Notes on an antibody Fv at the edge of an I9 inhibitor domain

The target is an inhibitor I9 domain-containing protein from the fungus Smittium mucronatum. The site has two characters. Isoleucines, valines and a leucine offer a greasy surface that rewards nonpolar contact, while lysines, an arginine, glutamates and aspartates sit close by and want opposite charges or hydrogen bonds. Beside them, a loop of serine and glutamine exposes backbone that can be hydrogen bonded. A binder has to bury the first without stranding the second. All structures and stability effects described here are computed estimates, and only experiments could confirm them.

Target sequence: MNLARYIVVFNSAPSDSVKANALAKIESLGGSVISDLSIINGVSVELPESSVSALEADENVKYVEKDSQVSIN

Starting antibody, heavy and light variable domains: VH: EVQLVESGGGLVQPGGSLRLSCAASGFTLSDYDIHWVRQAPGKGLEWVAYINELTGDTSYADSVKGRFTISADTSKNTAYLQMNSLRAEDTAVYYCARGWGYDDYSSGDYTFTIFFYWGQGTLVTVSS VL: DIQMTQSPSSLSASVGDRVTITCRASQSIIFFLAWYQQKPGKAPKLLIYSADNLQSGVPSRFSGSRSGTDFTLTISSLQPEDFATYYCQQFYTRPFTFGQGTKVEIK

Here is the predicted structure of the unmutated complex.
């Protein structure tokens, strides 16, 4: 219920299958994808804070960082 | 090949006006943010303005707000910078640069300003 | 506005040296930082985007890193063609701001 905006960055330019799997995992964790940020090898998501560690554990994920800019809009 | 060609620079007196053009080729202007960045002689880079032609969004540096207007004409694949009430501190080489291309955005989330392509610049000199 | 502070403002180094340029943001910009190279009389050229991603065609001796709000451009083995001024730029929030530049001179 405590959704926040995060940027999920992948270790390298993700293949279509890596991206599709990551998007499905985000949704299974109660989140949603907001934007594809392919230039930075990542996606902008809305995600329960409790689910962040599960994404950080994914082998294809470089890091997950909260985006307070979007919270201010 | 992607190219950006600036024109319209020159010598102008304080209080005068100039219109700069940025002619784009090798891509469709309305698919990308277009920016103006300037560099005073011997100085660093200063972002000036941007236009997102798809959404109509524009933004300006505080130093030029109310005096400069950025626009585009998609039929000519050209962006413009109208500069009014020019001051000596506006003296600079003016570059246009291509920003991030639009993808699957359904709203105005992030605006990305990584300048992959730059024009060669046009010099504006504001002097009595 | 987010201020970007580069250091040093200039440096001299020999061919083969490791050169490090730093850029500090006045507040969090996450990883929305780019590095540009500008040679005299030329437009800037993108080297690194998103703090540590090397642009296509840029030699592998260039690298970028981030620690909090501190960003680093490293040239692992300086070459004669690296004589230039280097700028960082944040692209997190408008107005998009540049560091003041670092001039690299080769002896």
């Amino acid at each position: 219920m405590n959704l926040a905006r995060y940027i999920v960055v992948f270790n390298s330019a993700p293949s279509d299958s890596v991206k599709a799997n990551a998007l499905a995992k985000i949704e299974s964790l109660g989140g949603s994808v907001i934007s594809d940020l392919s230039i930075i090898n990542g996606v902008s998501v809305e995600l329960p804070e409790s689910s962040v560690s599960a994404l950080e554990a994914d082998e294809n994920v470089k890091y997950v960082e909260k985006d307070s800019q979007v919270s201010i809009n | 090949e992607v190219q950006l060609v600036e024109s319209g620079g020159g010598l102008v007196q304080p209080g005068g006006s100039l219109r700069l053009s940025c002619a784009a080729s090798g891509f469709t202007l309305s698919d990308y943010d277009i920016h103006w960045v300037r560099q005073a002689p011997g100085k660093g880079l200063e972002w000036v303005a941007y236009i997102n032609e798809l959404t109509g969004d524009t933004s300006y540096a505080d130093s030029v707000k109310g005096r400069f207007t950025i626009s585009a004409d998609t039929s000519k694949n050209t962006a413009y910078l109208q500069m009014n009430s020019l001051r000596a501190e506006d003296t600079a080489v003016y570059y246009c640069a291509r920003g991030w291309g639009y993808d699957d955005y359904s709203s105005g989330d992030y605006t990305f300003t990584i300048f992959f392509y730059w024009g060669q610049g046009t010099l504006v000199t504001v002097s009595s | 506005d987010i201020q970007m502070t580069q250091s040093p403002s200039s440096l001299s180094a020999s061919v083969g040296d490791r050169v490090t340029i730093t850029c500090r943001a006045s507040q969090s910009i996450i990883f929305f930082l780019a590095w540009y190279q500008q040679k005299p009389g030329k437009a800037p050229k993108l080297l690194i985007y998103s703090a540590d991603n090397l642009q296509s065609g840029v030699p592998s001796r260039f690298s970028g890193s981030r620690s909090g709000t501190d960003f680093t451009l490293t040239i692992s083995s300086l070459q004669p063609e690296d004589f230039a001024t280097y700028y960082c730029q944040q692209f997190y929030t408008r107005p998009f701001t540049f560091g003041q530049g670092t001039k690299v001179e080769i002896k």

Numbering runs sequentially along each chain. In the starting model, heavy Trp100, heavy Phe116 and light Tyr49 pack against target Ile39, and heavy Phe112 covers target Leu37. Heavy Tyr110 reaches target Ile7, Ser44 and Asp67. Light Phe31 and Phe32 lie on the isoleucine and valine surface, light Asp52 pairs with target Lys62, and light Arg66 pairs with target Glu65. Each variant below is compared with the parent sequence, meaning the best design up to that point.

The first variant combines light Ser50Glu and light Tyr92Pro. In the parent sequence, Ser50 in CDR-L2 packs against target Ile40. Tyr92 in CDR-L3 hydrogen bonds to target Asp67 and Gln69, and also packs on Gln69. The pair is predicted to destabilize the complex strongly, and the parent stays. Neither new side chain is placed reliably, so the new contacts cannot be read. Proline has no hydroxyl to replace tyrosine's polar contacts, which probably contributes, though the two mutations are not separated.

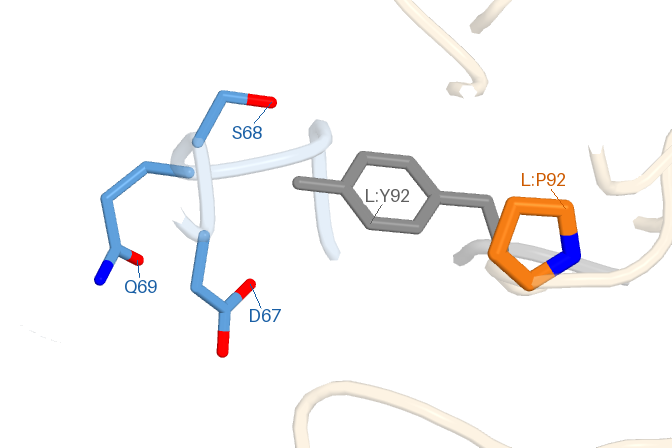
Light Tyr92Pro, with the old side chain in gray, the new one in orange and target Asp67, Ser68 and Gln69 in blue. Throughout, dashed lines are the polar contacts of just the one model drawn; the text goes by what most predictions agree on, which may be fewer bonds.

The next variant carries light Phe32Trp and light Asn53Tyr. Phe32, in CDR-L1, packs on target Ile40; Asn53, in CDR-L2, has no lasting contact with the target. Together they are predicted to destabilize the complex, so neither is kept. The model gives no dependable position for either new residue. Both are larger than what they replace, and crowding is a possible cause, but the contacts cannot confirm it.

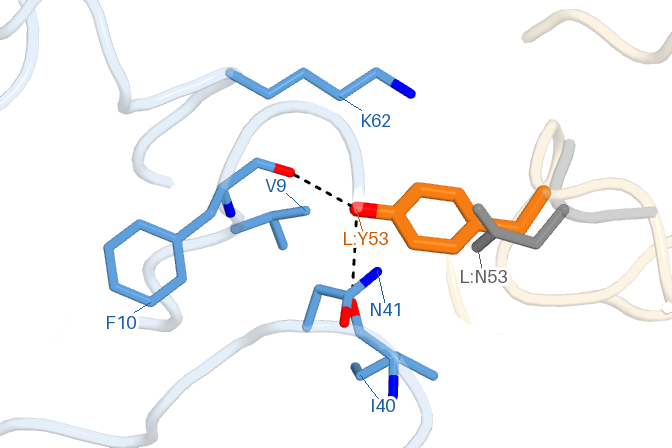
Light Asn53Tyr, shown with target Val9, Phe10, Ile40, Asn41 and Lys62.

Heavy Trp100Leu is now paired with light Arg94Thr. Trp100, in CDR-H3, packs on target Ile39, whereas Arg94, in CDR-L3, holds nothing on the target steadily. This variant is predicted to stabilize the complex and becomes the parent sequence. Leu100 still packs on Ile39, and Thr94 is as free of target contact as the arginine was. A smaller nonpolar side chain may simply suit Ile39 better than a bulky indole, but the light-chain change could share the credit.

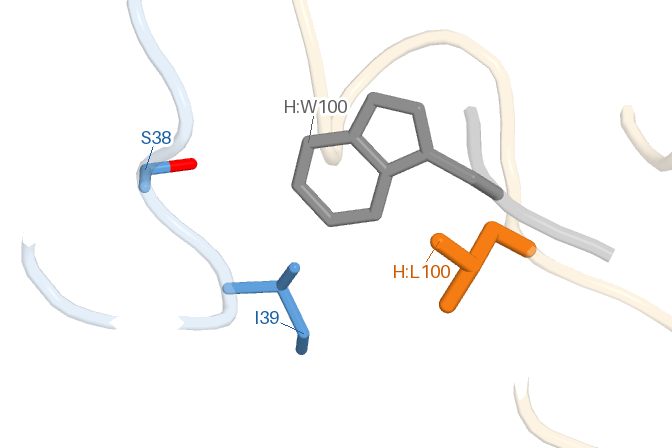
Heavy Trp100Leu, shown with target Ser38 and Ile39.

Heavy Tyr105Asp and light Tyr92Arg come next. Tyr105, in CDR-H3, only grazes target Asp36, while Tyr92 hydrogen bonds to target Asp67 and packs on Asp67 and Gln69. The variant is predicted to destabilize the complex and is set aside. Arg92 does form a salt bridge with Asp67, but its packing on Gln69 is gone, and heavy Tyr110 loses its contacts with target Ser44. Asp105 remains near Asp36, where two negative charges should be unfavorable. Either mutation could be responsible.

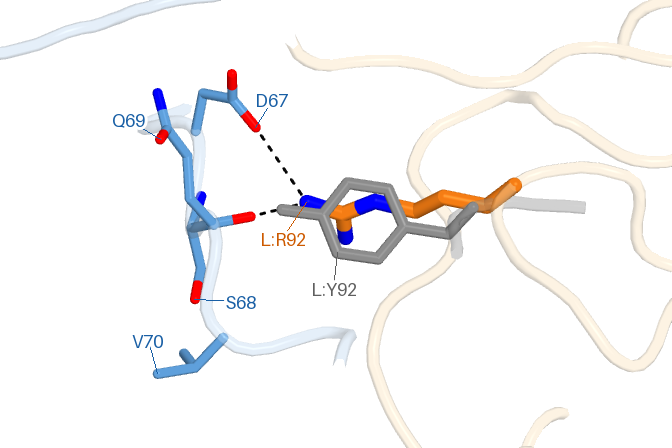
Light Tyr92Arg, shown with target Asp67, Ser68, Gln69 and Val70.

A single mutation follows, light Asp52Tyr. Asp52 in CDR-L2 forms a salt bridge with target Lys62. Its replacement is predicted to destabilize the complex, and aspartate is retained. Tyr52 makes only slight contact with target Tyr63. With nothing else changed, the likely cause is the lost charge pair, since tyrosine has no negative charge to offer the lysine.

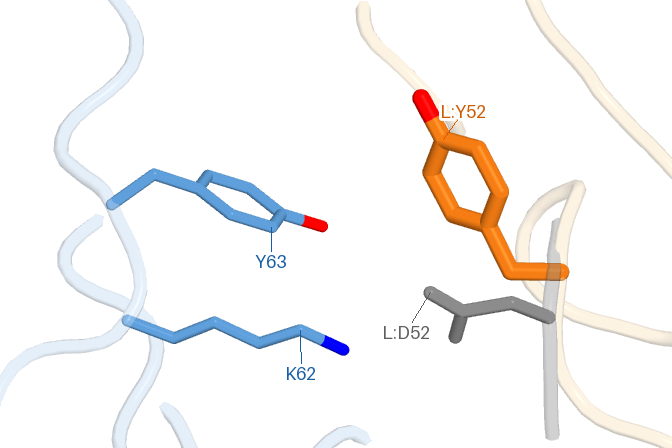
Light Asp52Tyr, shown with target Lys62 and Tyr63.

Two CDR-H3 mutations are then tried together, heavy Thr111Lys and heavy Ile114Leu. Thr111 has no stable target contact, and Ile114 lightly brushes target Ile39. The variant is predicted to leave stability about where it was, and the parent sequence is unchanged. Leu114 now packs on Ile39, and the backbone of heavy Ser107 gains a hydrogen bond to target Ser35, while Lys111 finds no partner. The added contacts do not translate into a predicted gain, and the model does not show why.

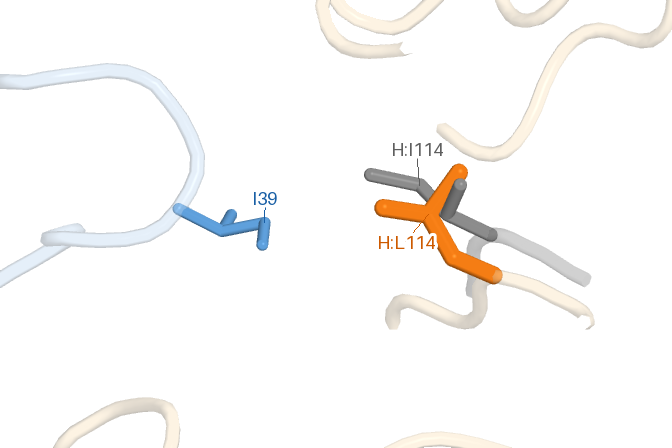
Heavy Ile114Leu, shown with target Ile39.

Heavy Leu100Ile is combined with heavy Tyr110Gly. Leu100 packs on target Ile39. Tyr110 packs on target Ile7, Leu37, Ser44 and Asp67, and hydrogen bonds to Ser44 and Asp67. The pair is predicted to destabilize the complex and goes no further. Both new residues are placed with too little confidence to list contacts. Glycine has no side chain with which to replace tyrosine's packing or hydrogen bonds, a probable reason, although the effect of Ile100 is not isolated.

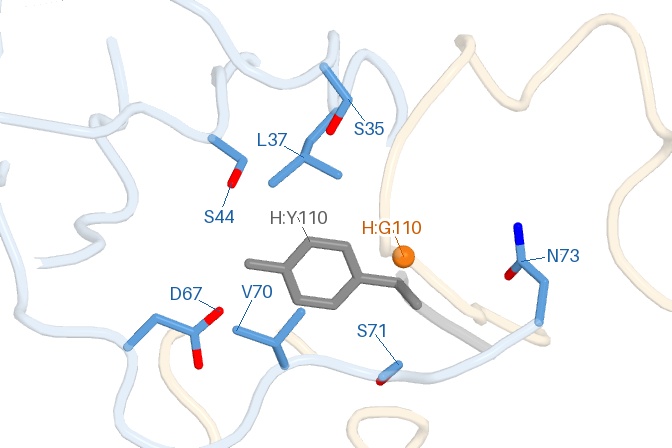
Heavy Tyr110Gly, shown with target Ser35, Leu37, Ser44, Asp67, Val70, Ser71 and Asn73.

On the light chain, Ser28Gly is joined to Ser50Arg. Ser28, in CDR-L1, has no firm contact, and Ser50 packs on target Ile40. This variant too is predicted to destabilize the complex, leaving the parent as it was. The modelled positions of both replacements are uncertain. A long, charged arginine is a poor match for a nonpolar isoleucine, which may explain part of the loss.

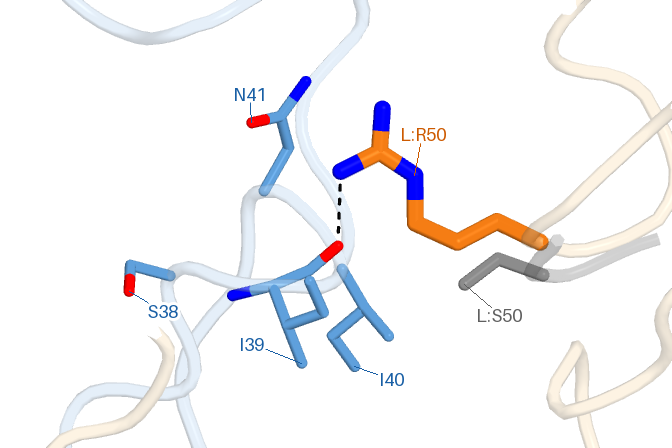
Light Ser50Arg, shown with target Ser38, Ile39, Ile40 and Asn41.

Light Phe31Tyr tests one position alone. Phe31, in CDR-L1, packs on target Ile7, Val9 and Ile40. Adding the hydroxyl is predicted to destabilize the complex, and Phe31 remains. Tyr31 packs on Val9, Lys62 and Tyr63, no longer on the two isoleucines, and light Ile30 loses target Glu65. Light Ser50 gains a hydrogen bond to the backbone of target Ile39, and heavy Ile114 packs on that residue, without making up the difference. The more polar ring probably fits this greasy patch less well.

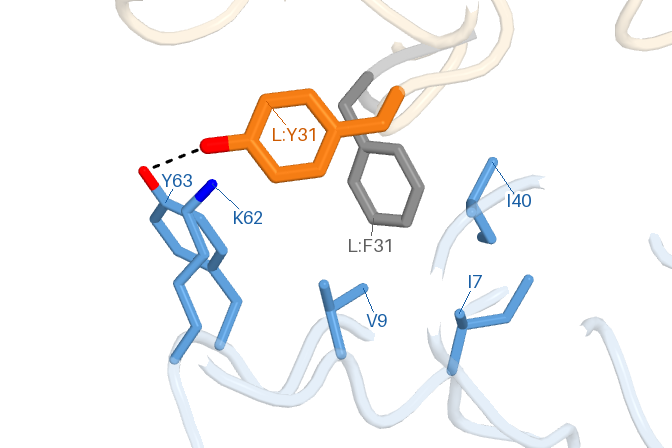
Light Phe31Tyr, shown with target Ile7, Val9, Ile40, Lys62 and Tyr63.

The same phenylalanine, with the same three contacts, is next changed in light Phe31Met. Here predicted stability is nearly unchanged, and the parent is kept. Met31 packs only on target Tyr63. Elsewhere, light Ser28 hydrogen bonds to target Glu65 and light Ser50 to the backbone of Ile39, while light Ile30 loses Asp67. Gains and losses plausibly cancel.

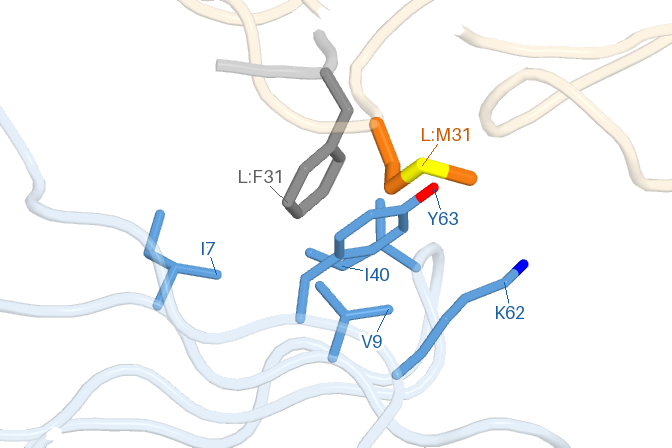
Light Phe31Met, shown with target Ile7, Val9, Ile40, Lys62 and Tyr63.

Light Phe31Val again replaces the ring that covers target Ile7, Val9 and Ile40. This mutation is predicted to stabilize the complex, and Val31 enters the parent sequence. The valine packs on Ile40 and Tyr63. Heavy Tyr110 gains a hydrogen bond to target Arg5, and light Ser50 gains one to the backbone of Ile39. A compact nonpolar side chain seems to keep useful greasy contact while the surrounding residues settle into better ones.

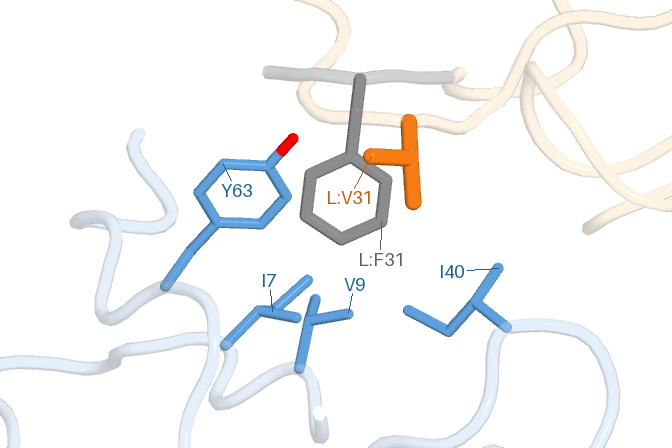
Light Phe31Val, shown with target Ile7, Val9, Ile40 and Tyr63.

Heavy Ser106Arg and light Ile30Asn are made together. Ser106, in CDR-H3, hydrogen bonds to the backbone of target Asp36, and Ile30 packs on target Ile7 and Glu65. The variant is predicted to destabilize the complex strongly and is dropped. Arg106 has no steady contact, Asn30 hardly reaches Glu65, and heavy Tyr110 loses its hydrogen bond to Arg5. Polar asparagine is a weak substitute for isoleucine against Ile7, but the damage cannot be divided between the two mutations.

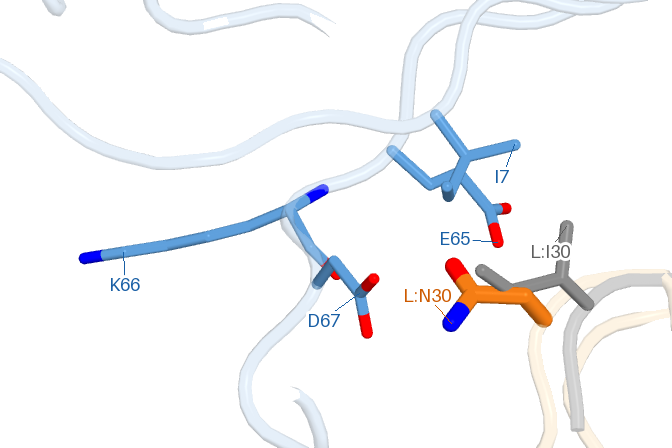
Light Ile30Asn, shown with target Ile7, Glu65, Lys66 and Asp67.

Light Asn53Thr is paired with light Phe96Ala. Asn53 makes marginal contact with target Asn41, and Phe96, in CDR-L3, has no steady one. The pair is predicted to stabilize the complex, and both mutations are carried forward. Neither new residue holds the target directly. Instead, heavy Phe112 and light Phe91 now pack on target Ile39. An indirect effect is therefore likely, though which mutation produces it is unknown.

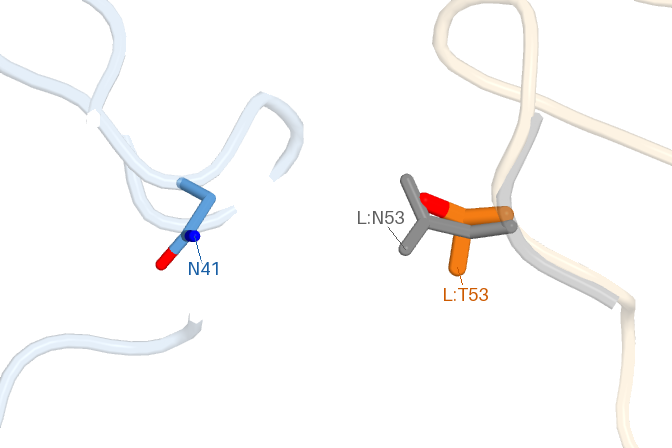
Light Asn53Thr, shown with target Asn41.

Heavy Phe112Tyr then accompanies light Val31Leu. Phe112 packs on target Leu37 and Ile39, and Val31 on Ile40 and Tyr63. Together the mutations are predicted to destabilize the complex, so both original residues stay. Yet Tyr112 keeps both of its contacts, and Leu31 even adds target Val9. The contacts do not explain the loss; the extra hydroxyl facing nonpolar residues is one possibility.

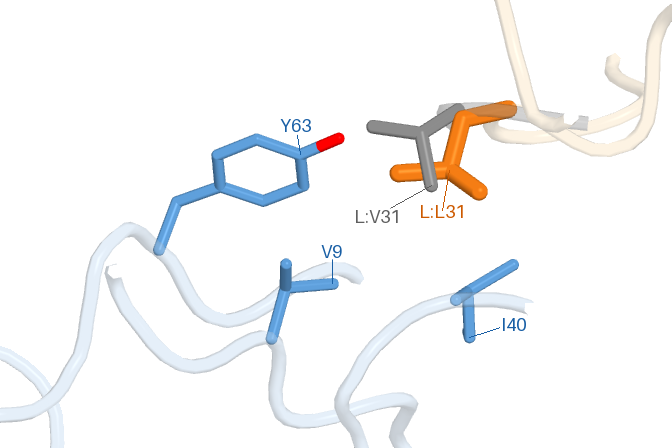
Light Val31Leu, shown with target Val9, Ile40 and Tyr63.

Heavy Asp109Gln is combined with a second test of light Tyr92Arg. Asp109, in CDR-H3, forms a salt bridge with target Arg5. Tyr92 hydrogen bonds to Asp67 and to the Ser68 and Gln69 backbone, and packs on Gln69. The variant is predicted to destabilize the complex and is not adopted. Arg92 gains a salt bridge with Asp67 and keeps contact with Gln69, but neutral Gln109 merely skims Arg5, and heavy Tyr110 loses its hydrogen bond there. Losing the charge pair at Arg5 is a likely contributor.

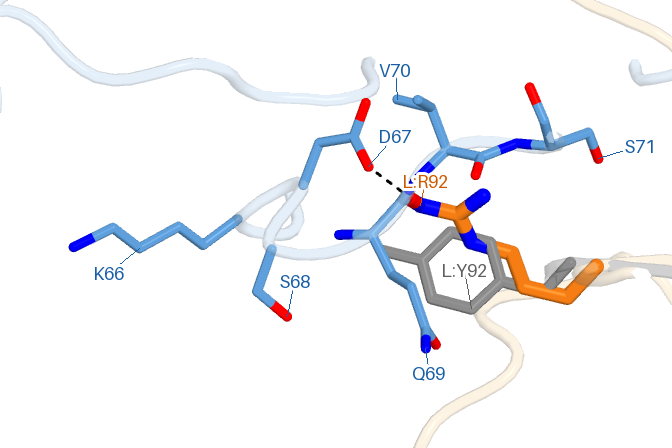
Light Tyr92Arg, shown with target Lys66, Asp67, Ser68, Gln69, Val70 and Ser71.

Heavy Leu100Ile returns with heavy Phe116Leu. Both original CDR-H3 residues pack on target Ile39. The double mutation is predicted to destabilize the complex strongly and is rejected. Ile100 scarcely meets Ile39, Leu116 leaves it altogether, and heavy Phe112 also lets go of it, while heavy Tyr110 loses Ser44. Lost nonpolar contact around Ile39 probably accounts for much of this, with no way to apportion it.

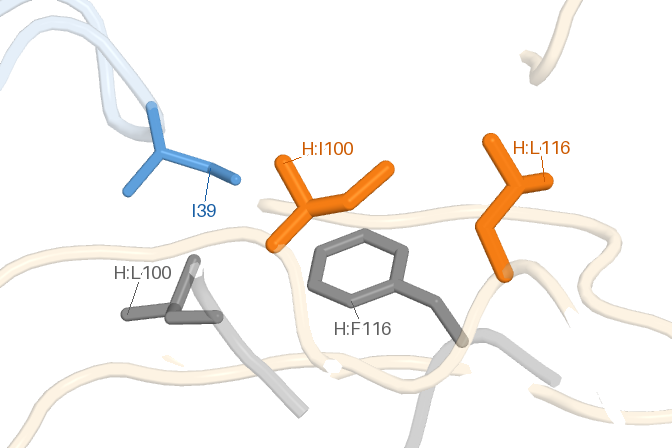
Heavy Leu100Ile and heavy Phe116Leu, shown with target Ile39.

In CDR-H1, heavy Leu29Ile is made with heavy Ile34Met. Neither original residue has a steady target contact. The variant is predicted to stabilize the complex and becomes the parent sequence. The new side chains do not hold the target either, so direct contacts offer no explanation. A subtle effect within the heavy chain is possible, but not shown.

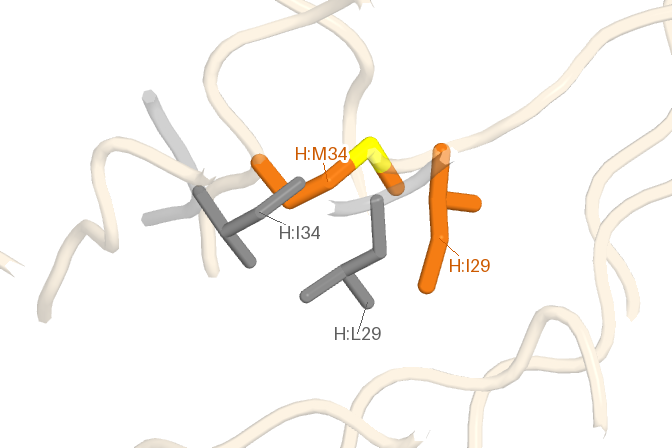
Heavy Leu29Ile and heavy Ile34Met, with no target residue close enough to be drawn.

Heavy Ser107Gly and light Tyr92Lys are made together. Ser107, in CDR-H3, lightly touches target Asp36 and Leu37; Tyr92 has its hydrogen bonds to Asp67 and the Ser68 and Gln69 backbone, plus packing on Gln69. The pair is predicted to destabilize the complex, and the parent is retained. Lys92 forms a salt bridge with Asp67 but no longer packs on Gln69. Heavy Tyr105 leaves Ile39, and the backbone of heavy Ser106 loses its hydrogen bonds to target Ser38. The new charge pair apparently does not offset these losses.

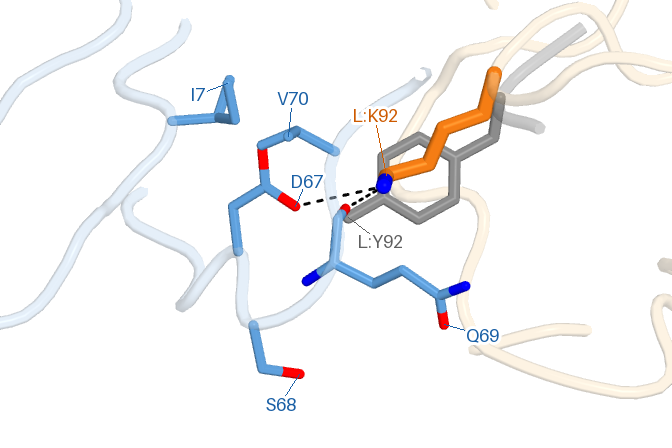
Light Tyr92Lys, shown with target Ile7, Asp67, Ser68, Gln69 and Val70.

The best design is thus the parent sequence that includes the CDR-H1 pair. It carries heavy Leu29Ile, Ile34Met and Trp100Leu, and light Phe31Val, Asn53Thr, Arg94Thr and Phe96Ala. Relative to the starting antibody, these mutations are together predicted to stabilize the complex by a large margin.

Final antibody, heavy and light variable domains: VH: EVQLVESGGGLVQPGGSLRLSCAASGFTISDYDMHWVRQAPGKGLEWVAYINELTGDTSYADSVKGRFTISADTSKNTAYLQMNSLRAEDTAVYYCARGLGYDDYSSGDYTFTIFFYWGQGTLVTVSS VL: DIQMTQSPSSLSASVGDRVTITCRASQSIIVFLAWYQQKPGKAPKLLIYSADTLQSGVPSRFSGSRSGTDFTLTISSLQPEDFATYYCQQFYTTPATFGQGTKVEIK

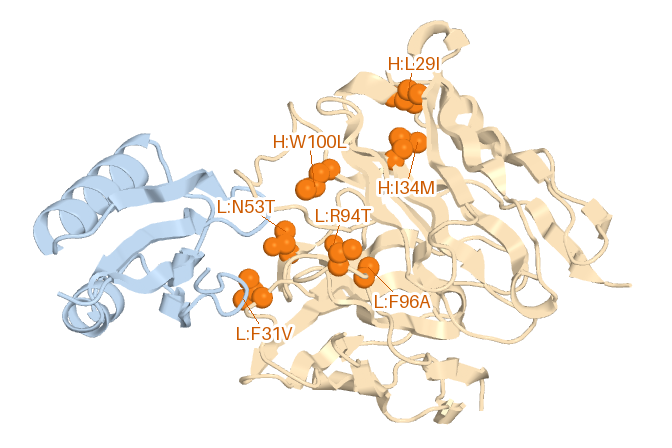
The whole final complex, with the target in pale blue, the binder in pale orange and the side chains that differ from the start as orange spheres.

The predictions favor a binder that surrounds target Ile39 and Ile40 with well-fitted nonpolar side chains. Heavy Leu100 and Phe112 and light Tyr49 pack on Ile39, while light Val31 and Phe32 pack on Ile40. At light 31, tested alone, valine is favored over phenylalanine, methionine is neutral and tyrosine is worse; leucine also fares worse, but only alongside another mutation. At heavy 100, leucine is preferred in the winning pair and isoleucine appears in two losing ones, so that preference is suggestive rather than isolated.

Around this core, the polar groups want specific partners. Light Asp52 should stay acidic for target Lys62, the clearest charge requirement here. Light Tyr92 is best left as tyrosine: proline, arginine and lysine all appear in losing variants, even where a salt bridge with Asp67 forms, although each came with a second mutation. Heavy Tyr110 combines packing with hydrogen bonds, and heavy Ser106 holds the Asp36 and Ser38 stretch; replacements at both fare poorly, again in pairs. Light Ser50 is better kept small than given a charge, with the same reservation. Light Arg66 pairs with Glu65 throughout but is never tested.

What to avoid, then, is placing polar or charged groups on the isoleucine surface, trimming side chains that both pack and hydrogen bond, and assuming that a new salt bridge repays lost contacts. Some predicted gains also come from residues that never hold the target, so positions behind the interface deserve attention, even when the model cannot say why they help.